# Shaping a minibinder against a DUF2442 protein

The target, a DUF2442 domain-containing protein from Segatella maculosa: MILNITNVEYLGDYSLLCLFNNGKKKKVKLTPLLSYPAFEELKDKRKFVQFGLDGTIFWSNSTTISPEYLFEHGVNEI

The starting binder, 88 residues long: DEESEEEVLNLLTQIENHLRQGDFEGARAVIEQIRNPRFKRRYNIKVRNAEKFLREEGFSEAEDAEFIDFVIDRFLTLSREFLEFLRQ

Computed backbone of the complex, before any changes:
């Protein structure tokens, strides 16, 4: 199955609540990614919250996060 | 049944007007008129995130105004993508 994100909500503090196409819902804190150069400008929360969703999560600077990463690093929400 | 280019441009103008007035409910009502479910979801995410940020992290009137300008620019970019989609 190709994993997709069907909905996403910003929870504050660089955290996202992701709903996946397999019905799972996971909370993912993205703070560890901010140490990478591609995520440097996203330390500014004004820019971070402007992510889009089109199967994956992306920002206007071409930075993306795969659904697989979010699924593997997320904590289950019930 | 897809939106016309004129409809997308009108949506953008209305969203901008509502956001400059701090009227997130008005902006959501405009977004609800979008028929394309993929783009409707993308617009909804942006307005929801903007409102949440201002309620939880906003500061001065000047800083809030700067943030709203940034959000409007992001809606412009999204609307440009929607227009490009419609032209395929």

The site on the target combines strand residues (Thr6, Asn7, Val8, Tyr10, Gly12, Phe58), a helical stretch (Lys45, Arg46, Lys47, Val49) and loop residues (Asp13, Gln50, Phe51, Leu53, Asp54). The binder meets it with helices 3 and 4.

All structures and binding outcomes here are computed, not measured. Each design is built on and compared with the working design, the best so far. Swapped residues always belong to the binder.

## Helix 3 across the site

What is valine in place of Arg42 likely to do to binding?

Result: Likely diminish it. Arg42 only grazes the target's Leu53, Asp54 and Phe58, yet with valine the binder has no reliable placement. Such light contacts explain little, though valine's poor fit to helices may contribute.

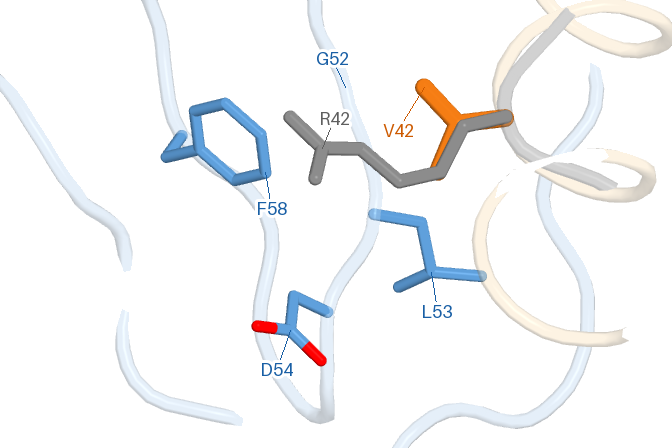
Valine in place of Arg42 near the target's Leu53, Asp54 and Phe58, with the old side chain gray, the new one orange and target residues blue. The close-ups each come from a single predicted structure, whose polar contacts are dashed; the text goes by what most predictions agree on, which may be fewer bonds.

What is the net effect of alanine in place of Lys52?

Result: A predicted gain in binding, and this becomes the working design. Lysine lies against the target's Tyr10 and Leu11, whereas alanine just brushes Tyr10. The binder's Glu66 also loses its salt bridge to the target's Arg46. Lost contacts don't explain a gain, but alanine favors helices and may spare the cost of ordering a long side chain.

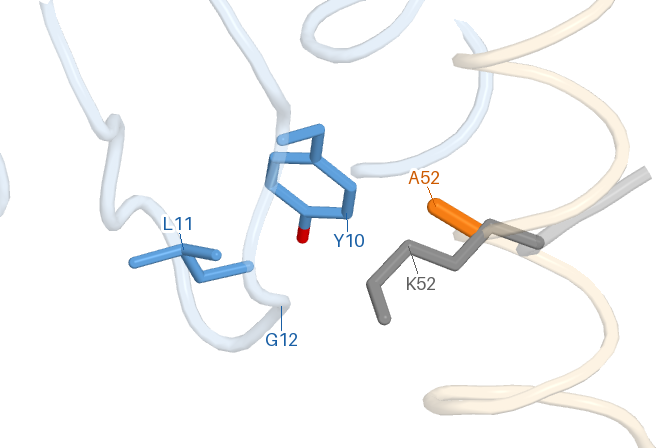
Alanine in place of Lys52, with the target's Tyr10, Leu11 and Gly12.

With methionine in place of Phe53, should we expect the binder to improve?

Result: No, expect a decline. The ring rests on the target's Lys45, Arg46 and Val49, whose side-chain carbons offer a nonpolar surface. Methionine is nonpolar too, but leaves the binding position uncertain, perhaps because it is too flexible for this spot.

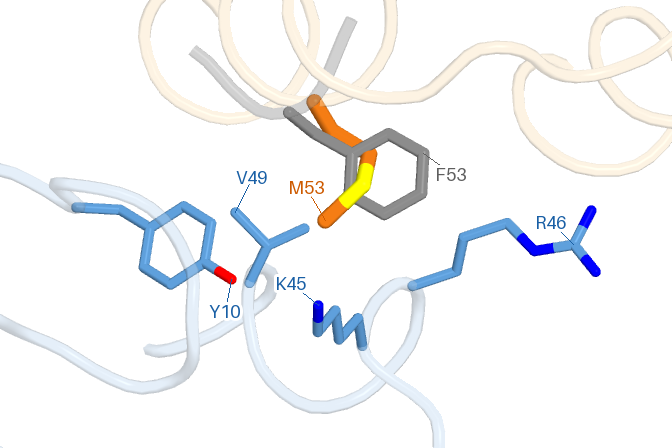
Methionine in place of Phe53, with the target's Lys45, Arg46 and Val49.

What are glutamine in place of Arg42, tyrosine in place of Arg48, lysine in place of Phe53 and glutamine in place of Glu57 likely to do together?

Result: Likely diminish binding greatly. No trustworthy complex emerges. In the working design, Arg48 hydrogen-bonds to the target's Asn7 and the backbone of Val8, and Glu57 forms a salt bridge with the target's Lys45. The swaps remove that acid and put a positive charge beside Lys45 and Arg46. Repulsion is plausible, but no swap can be singled out.

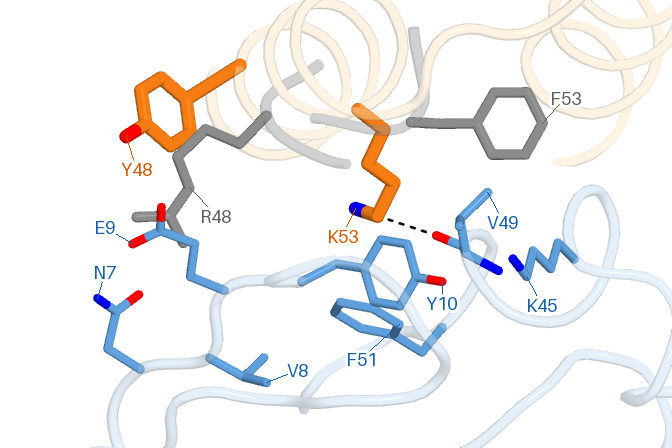
Lysine in place of Phe53 and tyrosine in place of Arg48, with the target's Asn7, Val8, Lys45 and Val49.

What is the net effect of aspartate in place of Glu56?

Result: A predicted loss in binding. Glu56 sits against the target's Gly12, and with aspartate the binder's placement becomes doubtful. The charge is unchanged, which points to aspartate's shorter reach or its weaker preference for helices.

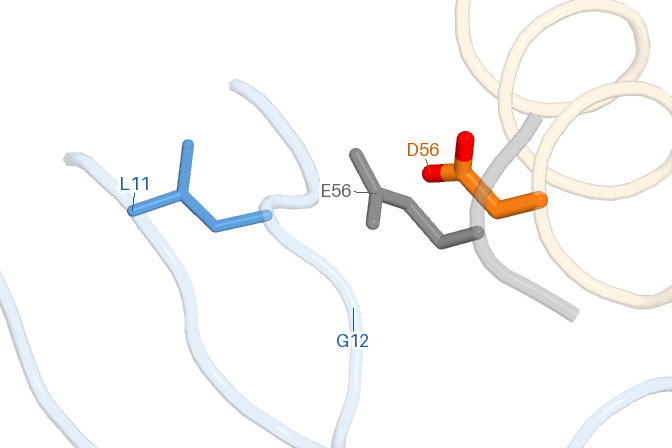
Aspartate in place of Glu56, with the target's Leu11 and Gly12.

## Helix 4 beside the target's Arg46 and Gln50

With tryptophan in place of Phe67, should we expect improvement?

Result: No, expect a decline. Phenylalanine covers the target's Arg46 and Val49, while tryptophan keeps only Arg46. The binder's Glu66 regains its salt bridge to Arg46, but apparently this cannot make up for a ring that misses the valine.

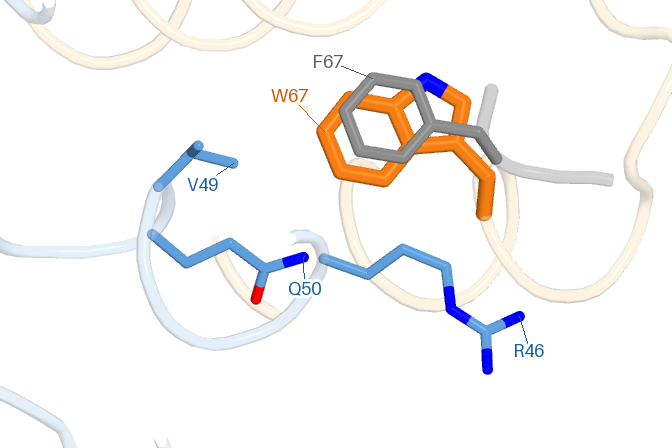
Tryptophan in place of Phe67, with the target's Arg46, Val49 and Gln50.

What is asparagine in place of Arg74 likely to do to binding?

Result: Likely enhance it, so the swap joins the working design. Both side chains lie against the target's Gln50, and the Glu66 salt bridge to the target's Arg46 returns. A short, neutral amide may suit the glutamine, and it removes positive charge facing an already basic stretch of the target.

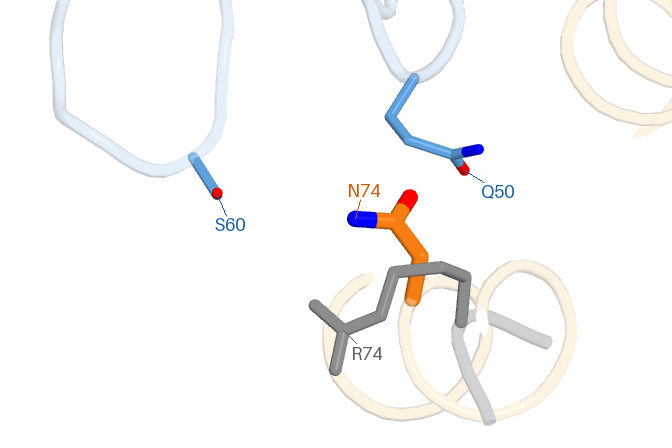
Asparagine in place of Arg74, with the target's Gln50 and Ser60.

What is the net effect of lysine in place of Arg42, tryptophan in place of Arg48, threonine in place of Phe70 and tryptophan in place of Asn74?

Result: Little or no predicted effect, and the working design stays. Lys42 gains a hydrogen bond to the backbone of the target's Leu53. Trp48 gives up arginine's bonds to the target's Asn7 and Val8, instead lying on Glu9 and bonding to the Tyr10 backbone.

On helix 4, Thr70 trades the ring's contact with the target's Arg46, Lys47 and Gln50 for a hydrogen bond to Gln50, which Trp74 hardly reaches. The Glu66 salt bridge disappears. Gains and losses may be cancelling out.

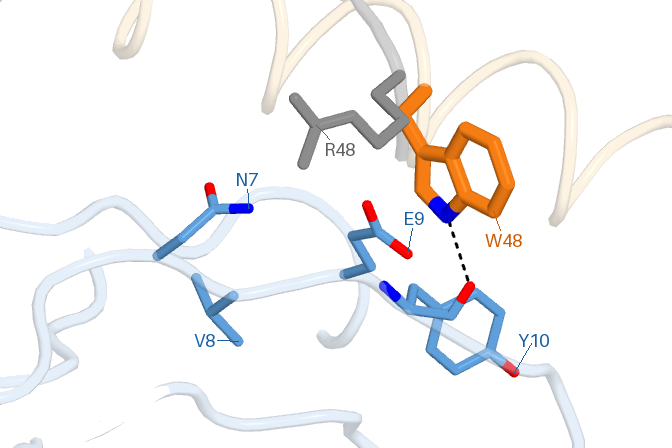
Tryptophan in place of Arg48, with the target's Asn7, Val8, Glu9 and Tyr10.

With tryptophan in place of Phe70, should we expect improvement?

Result: No, expect a decline. The larger ring keeps the target's Arg46 and Lys47 but leaves Gln50 for Asp44. The binder's Glu81 also comes close to the target's Asp54, so the added bulk may shift the binder into an unfavorable meeting of negative charges.

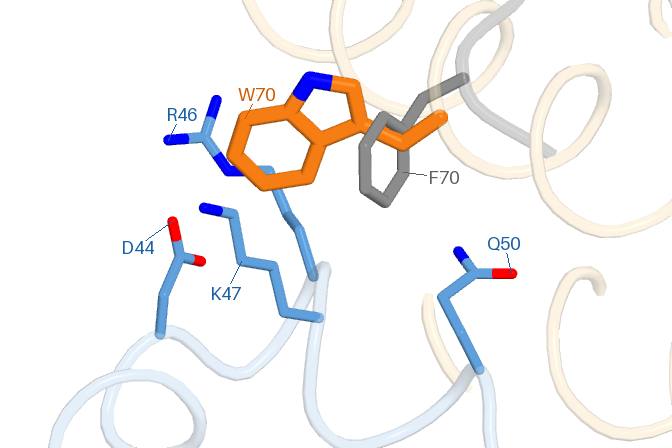
Tryptophan in place of Phe70, with the target's Asp44, Arg46, Lys47 and Gln50.

## Around the target's Lys45, Arg46 and Val49

What are leucine in place of Arg42, glutamine in place of Phe53, tryptophan in place of Val71 and glutamine in place of Asn74 likely to do?

Result: Likely diminish binding sharply. The binder finds no dependable position. Glutamine at 53 brings a polar group to the nonpolar patch around the target's Val49, and tryptophan adds bulk where Val71 only skims the target's Gln50. Either could hurt, as could the other swaps.

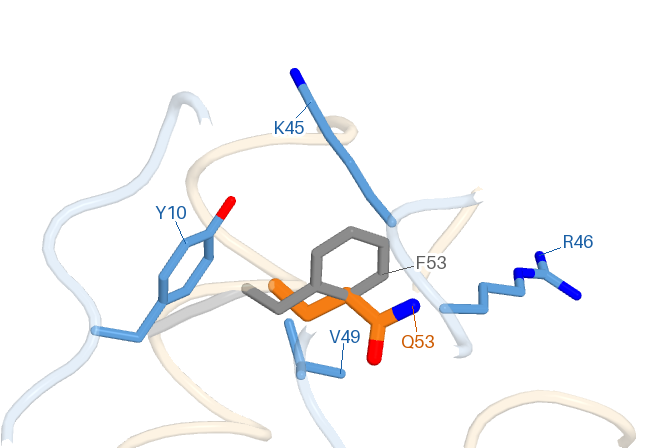
Glutamine in place of Phe53, with the target's Lys45, Arg46 and Val49.

What is the net effect of leucine in place of Phe53?

Result: A predicted gain, which is carried forward. Leucine keeps the ring's contacts with the target's Lys45, Arg46 and Val49. The binder's Phe59 now reaches Arg46 too, although Arg48 loses its hydrogen bond to the target's Asn7. Smaller than phenylalanine and less flexible than methionine, leucine may let the surfaces settle closer.

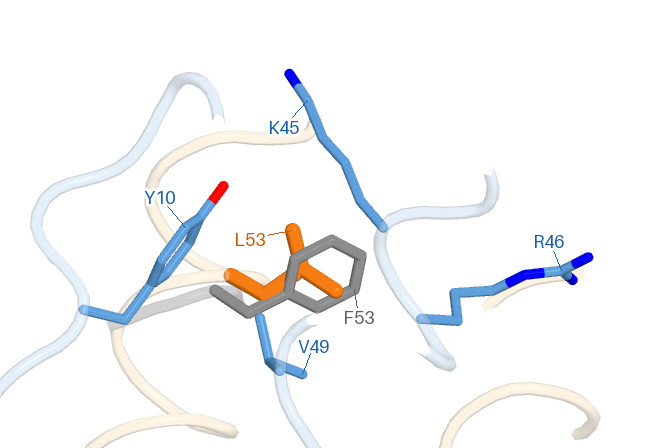
Leucine in place of Phe53, with the target's Lys45, Arg46 and Val49.

With histidine in place of Glu56, tyrosine in place of Glu57, glutamate in place of Phe67 and threonine in place of Asn74, should we expect improvement?

Result: No, expect a steep decline. The modelled complex is unreliable. In the working design, Glu56 now hydrogen-bonds to the target's Tyr10 and the backbone of Asp13, and both glutamates form salt bridges with the target's Lys45. Asn74 bonds to the backbone of the target's Gln50. All these side chains go, along with the ring over Val49, so their separate costs are unknown.

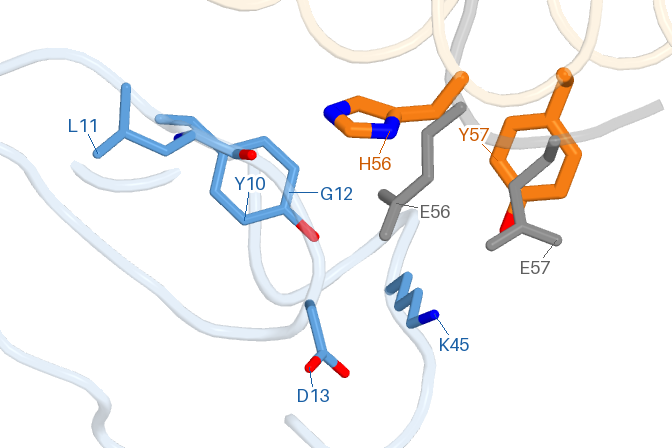
Histidine in place of Glu56 and tyrosine in place of Glu57, with the target's Tyr10, Asp13 and Lys45.

What is isoleucine in place of Phe67 likely to do to binding?

Result: Likely diminish it greatly. Like tryptophan, isoleucine keeps the target's Arg46 and misses Val49. The binder's Phe59 also leaves Arg46, while Arg48 regains its bond to the target's Asn7. With both a larger and a smaller nonpolar residue faring worse, phenylalanine's shape seems to matter.

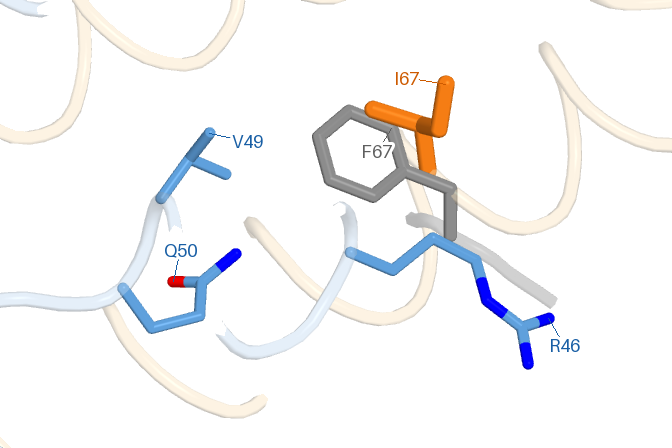
Isoleucine in place of Phe67, with the target's Arg46, Val49 and Gln50.

What is the net effect of isoleucine in place of Leu53, glutamine in place of Glu56, methionine in place of Phe67 and serine in place of Val71?

Result: A large predicted loss, with no credible placement on the target. Positions 53 and 67 stay nonpolar but change shape over the target's Arg46 and Val49, and position 56 loses the charge that pairs with the target's Lys45. Modest-looking changes may add up, though none is isolated here.

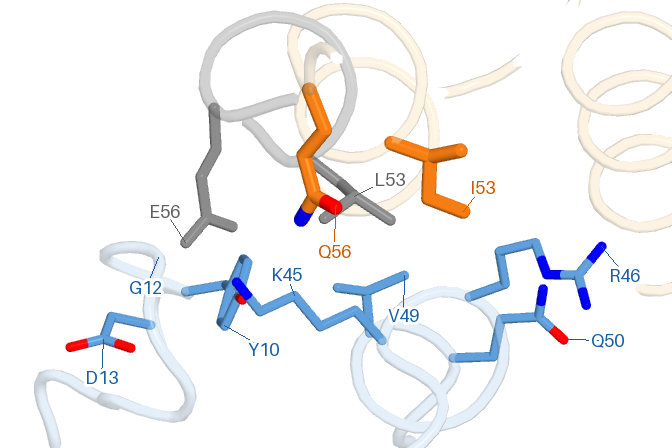
Glutamine in place of Glu56 and isoleucine in place of Leu53, with the target's Tyr10, Lys45, Arg46 and Val49.

With methionine in place of Phe70, should we expect improvement?

Result: Yes, improvement is expected, and the working design takes the swap. Methionine lies along the target's Arg46 and Lys47, just as the ring does, so the contacts alone don't explain the gain. A slim, flexible chain may follow those long side chains better than phenylalanine or tryptophan.

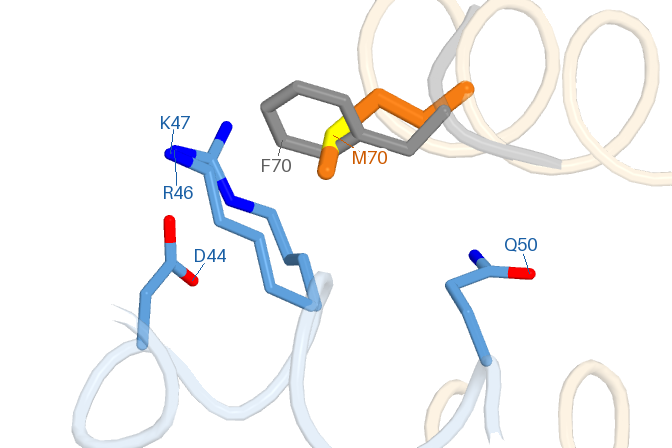
Methionine in place of Phe70, with the target's Arg46 and Lys47.

What is asparagine in place of Leu53 likely to do to binding?

Result: Likely diminish it severely. The binder's position can no longer be modelled with confidence. Asparagine is near leucine in size, so the probable problem is a polar amide against the target's Val49 and the carbon stems of Lys45 and Arg46.

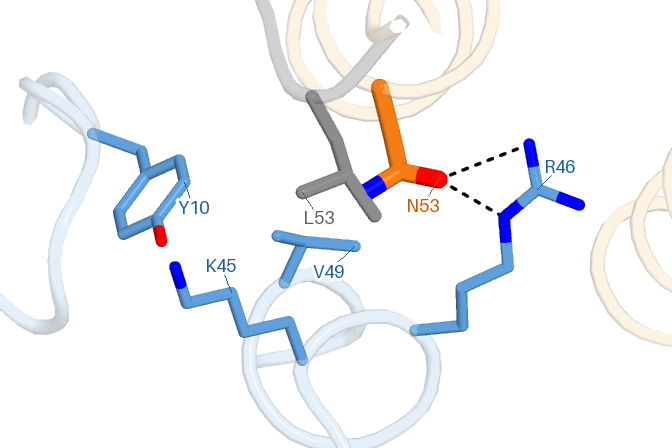
Asparagine in place of Leu53, with the target's Lys45, Arg46 and Val49.

## Near the target's Gln50 and away from the contact face

What is the net effect of leucine in place of Lys46, isoleucine in place of Leu54, arginine in place of Leu76 and isoleucine in place of Leu83?

Result: A predicted gain, and all four swaps are kept. Lysine's hydrogen bond to the backbone of the target's Gln50 is lost, and none of the new residues touches the target consistently. The binder's Asn74 gains a hydrogen bond to Gln50, while its Asn49 loses one to the target's Tyr10 backbone. The benefit may be indirect, through how the helices sit, and cannot be credited to any one swap.

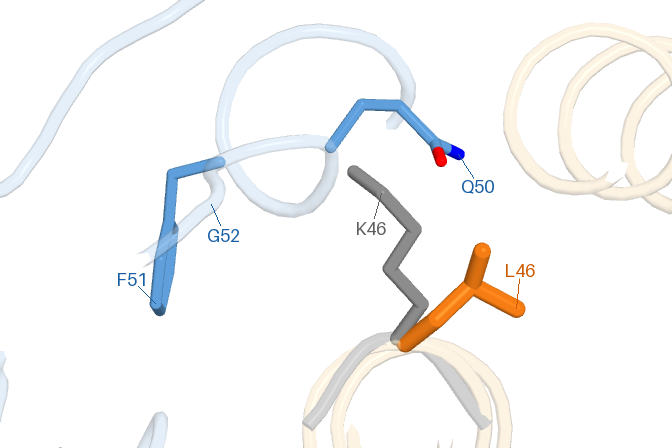
Leucine in place of Lys46, with the target's Gln50, Phe51 and Gly52.

## The whole interface

This design is the best overall, with a confidently modelled interface and far better predicted binding than the start. It carries Leu46, Ala52, Leu53, Ile54, Met70, Asn74, Arg76 and Ile83.

Its sequence: DEESEEEVLNLLTQIENHLRQGDFEGARAVIEQIRNPRFKRRYNILVRNAEALIREEGFSEAEDAEFIDMVIDNFRTLSREFIEFLRQ

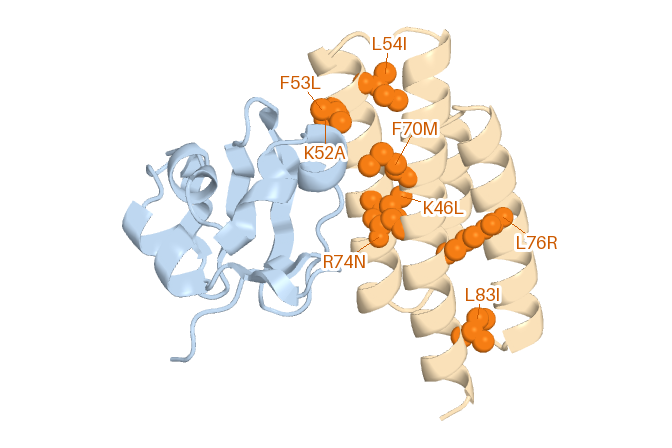
The whole final complex, with the target pale blue, the binder pale orange and side chains that differ from the start as orange spheres.

## What the target wants from a binder

The predictions favor well-fitted nonpolar cover for the target's helical stretch: leucine at binder position 53 and phenylalanine at 67 over Arg46 and Val49, and methionine at 70 along Arg46 and Lys47. The binder's Phe59 adds to this cover.

Around it, they favor acids facing the target's bases, with Glu56 and Glu57 at Lys45 and Glu66 at Arg46. Small residues do well at 52 (alanine) and 74 (asparagine, against the target's Gln50).

Other binder contacts are never tested by a swap. Ile45 rests on the target's Val8, Phe51 and Leu53, Asn49 bonds to the Val49 backbone, Arg38 pairs with Asp54, and Arg41 bonds to the Thr6 backbone.

The predictions argue against polar residues or methionine at binder position 53, tryptophan or isoleucine at 67, tryptophan at 70, aspartate at 56 and valine at 42. On this surface, fit appears to count for more than bulk.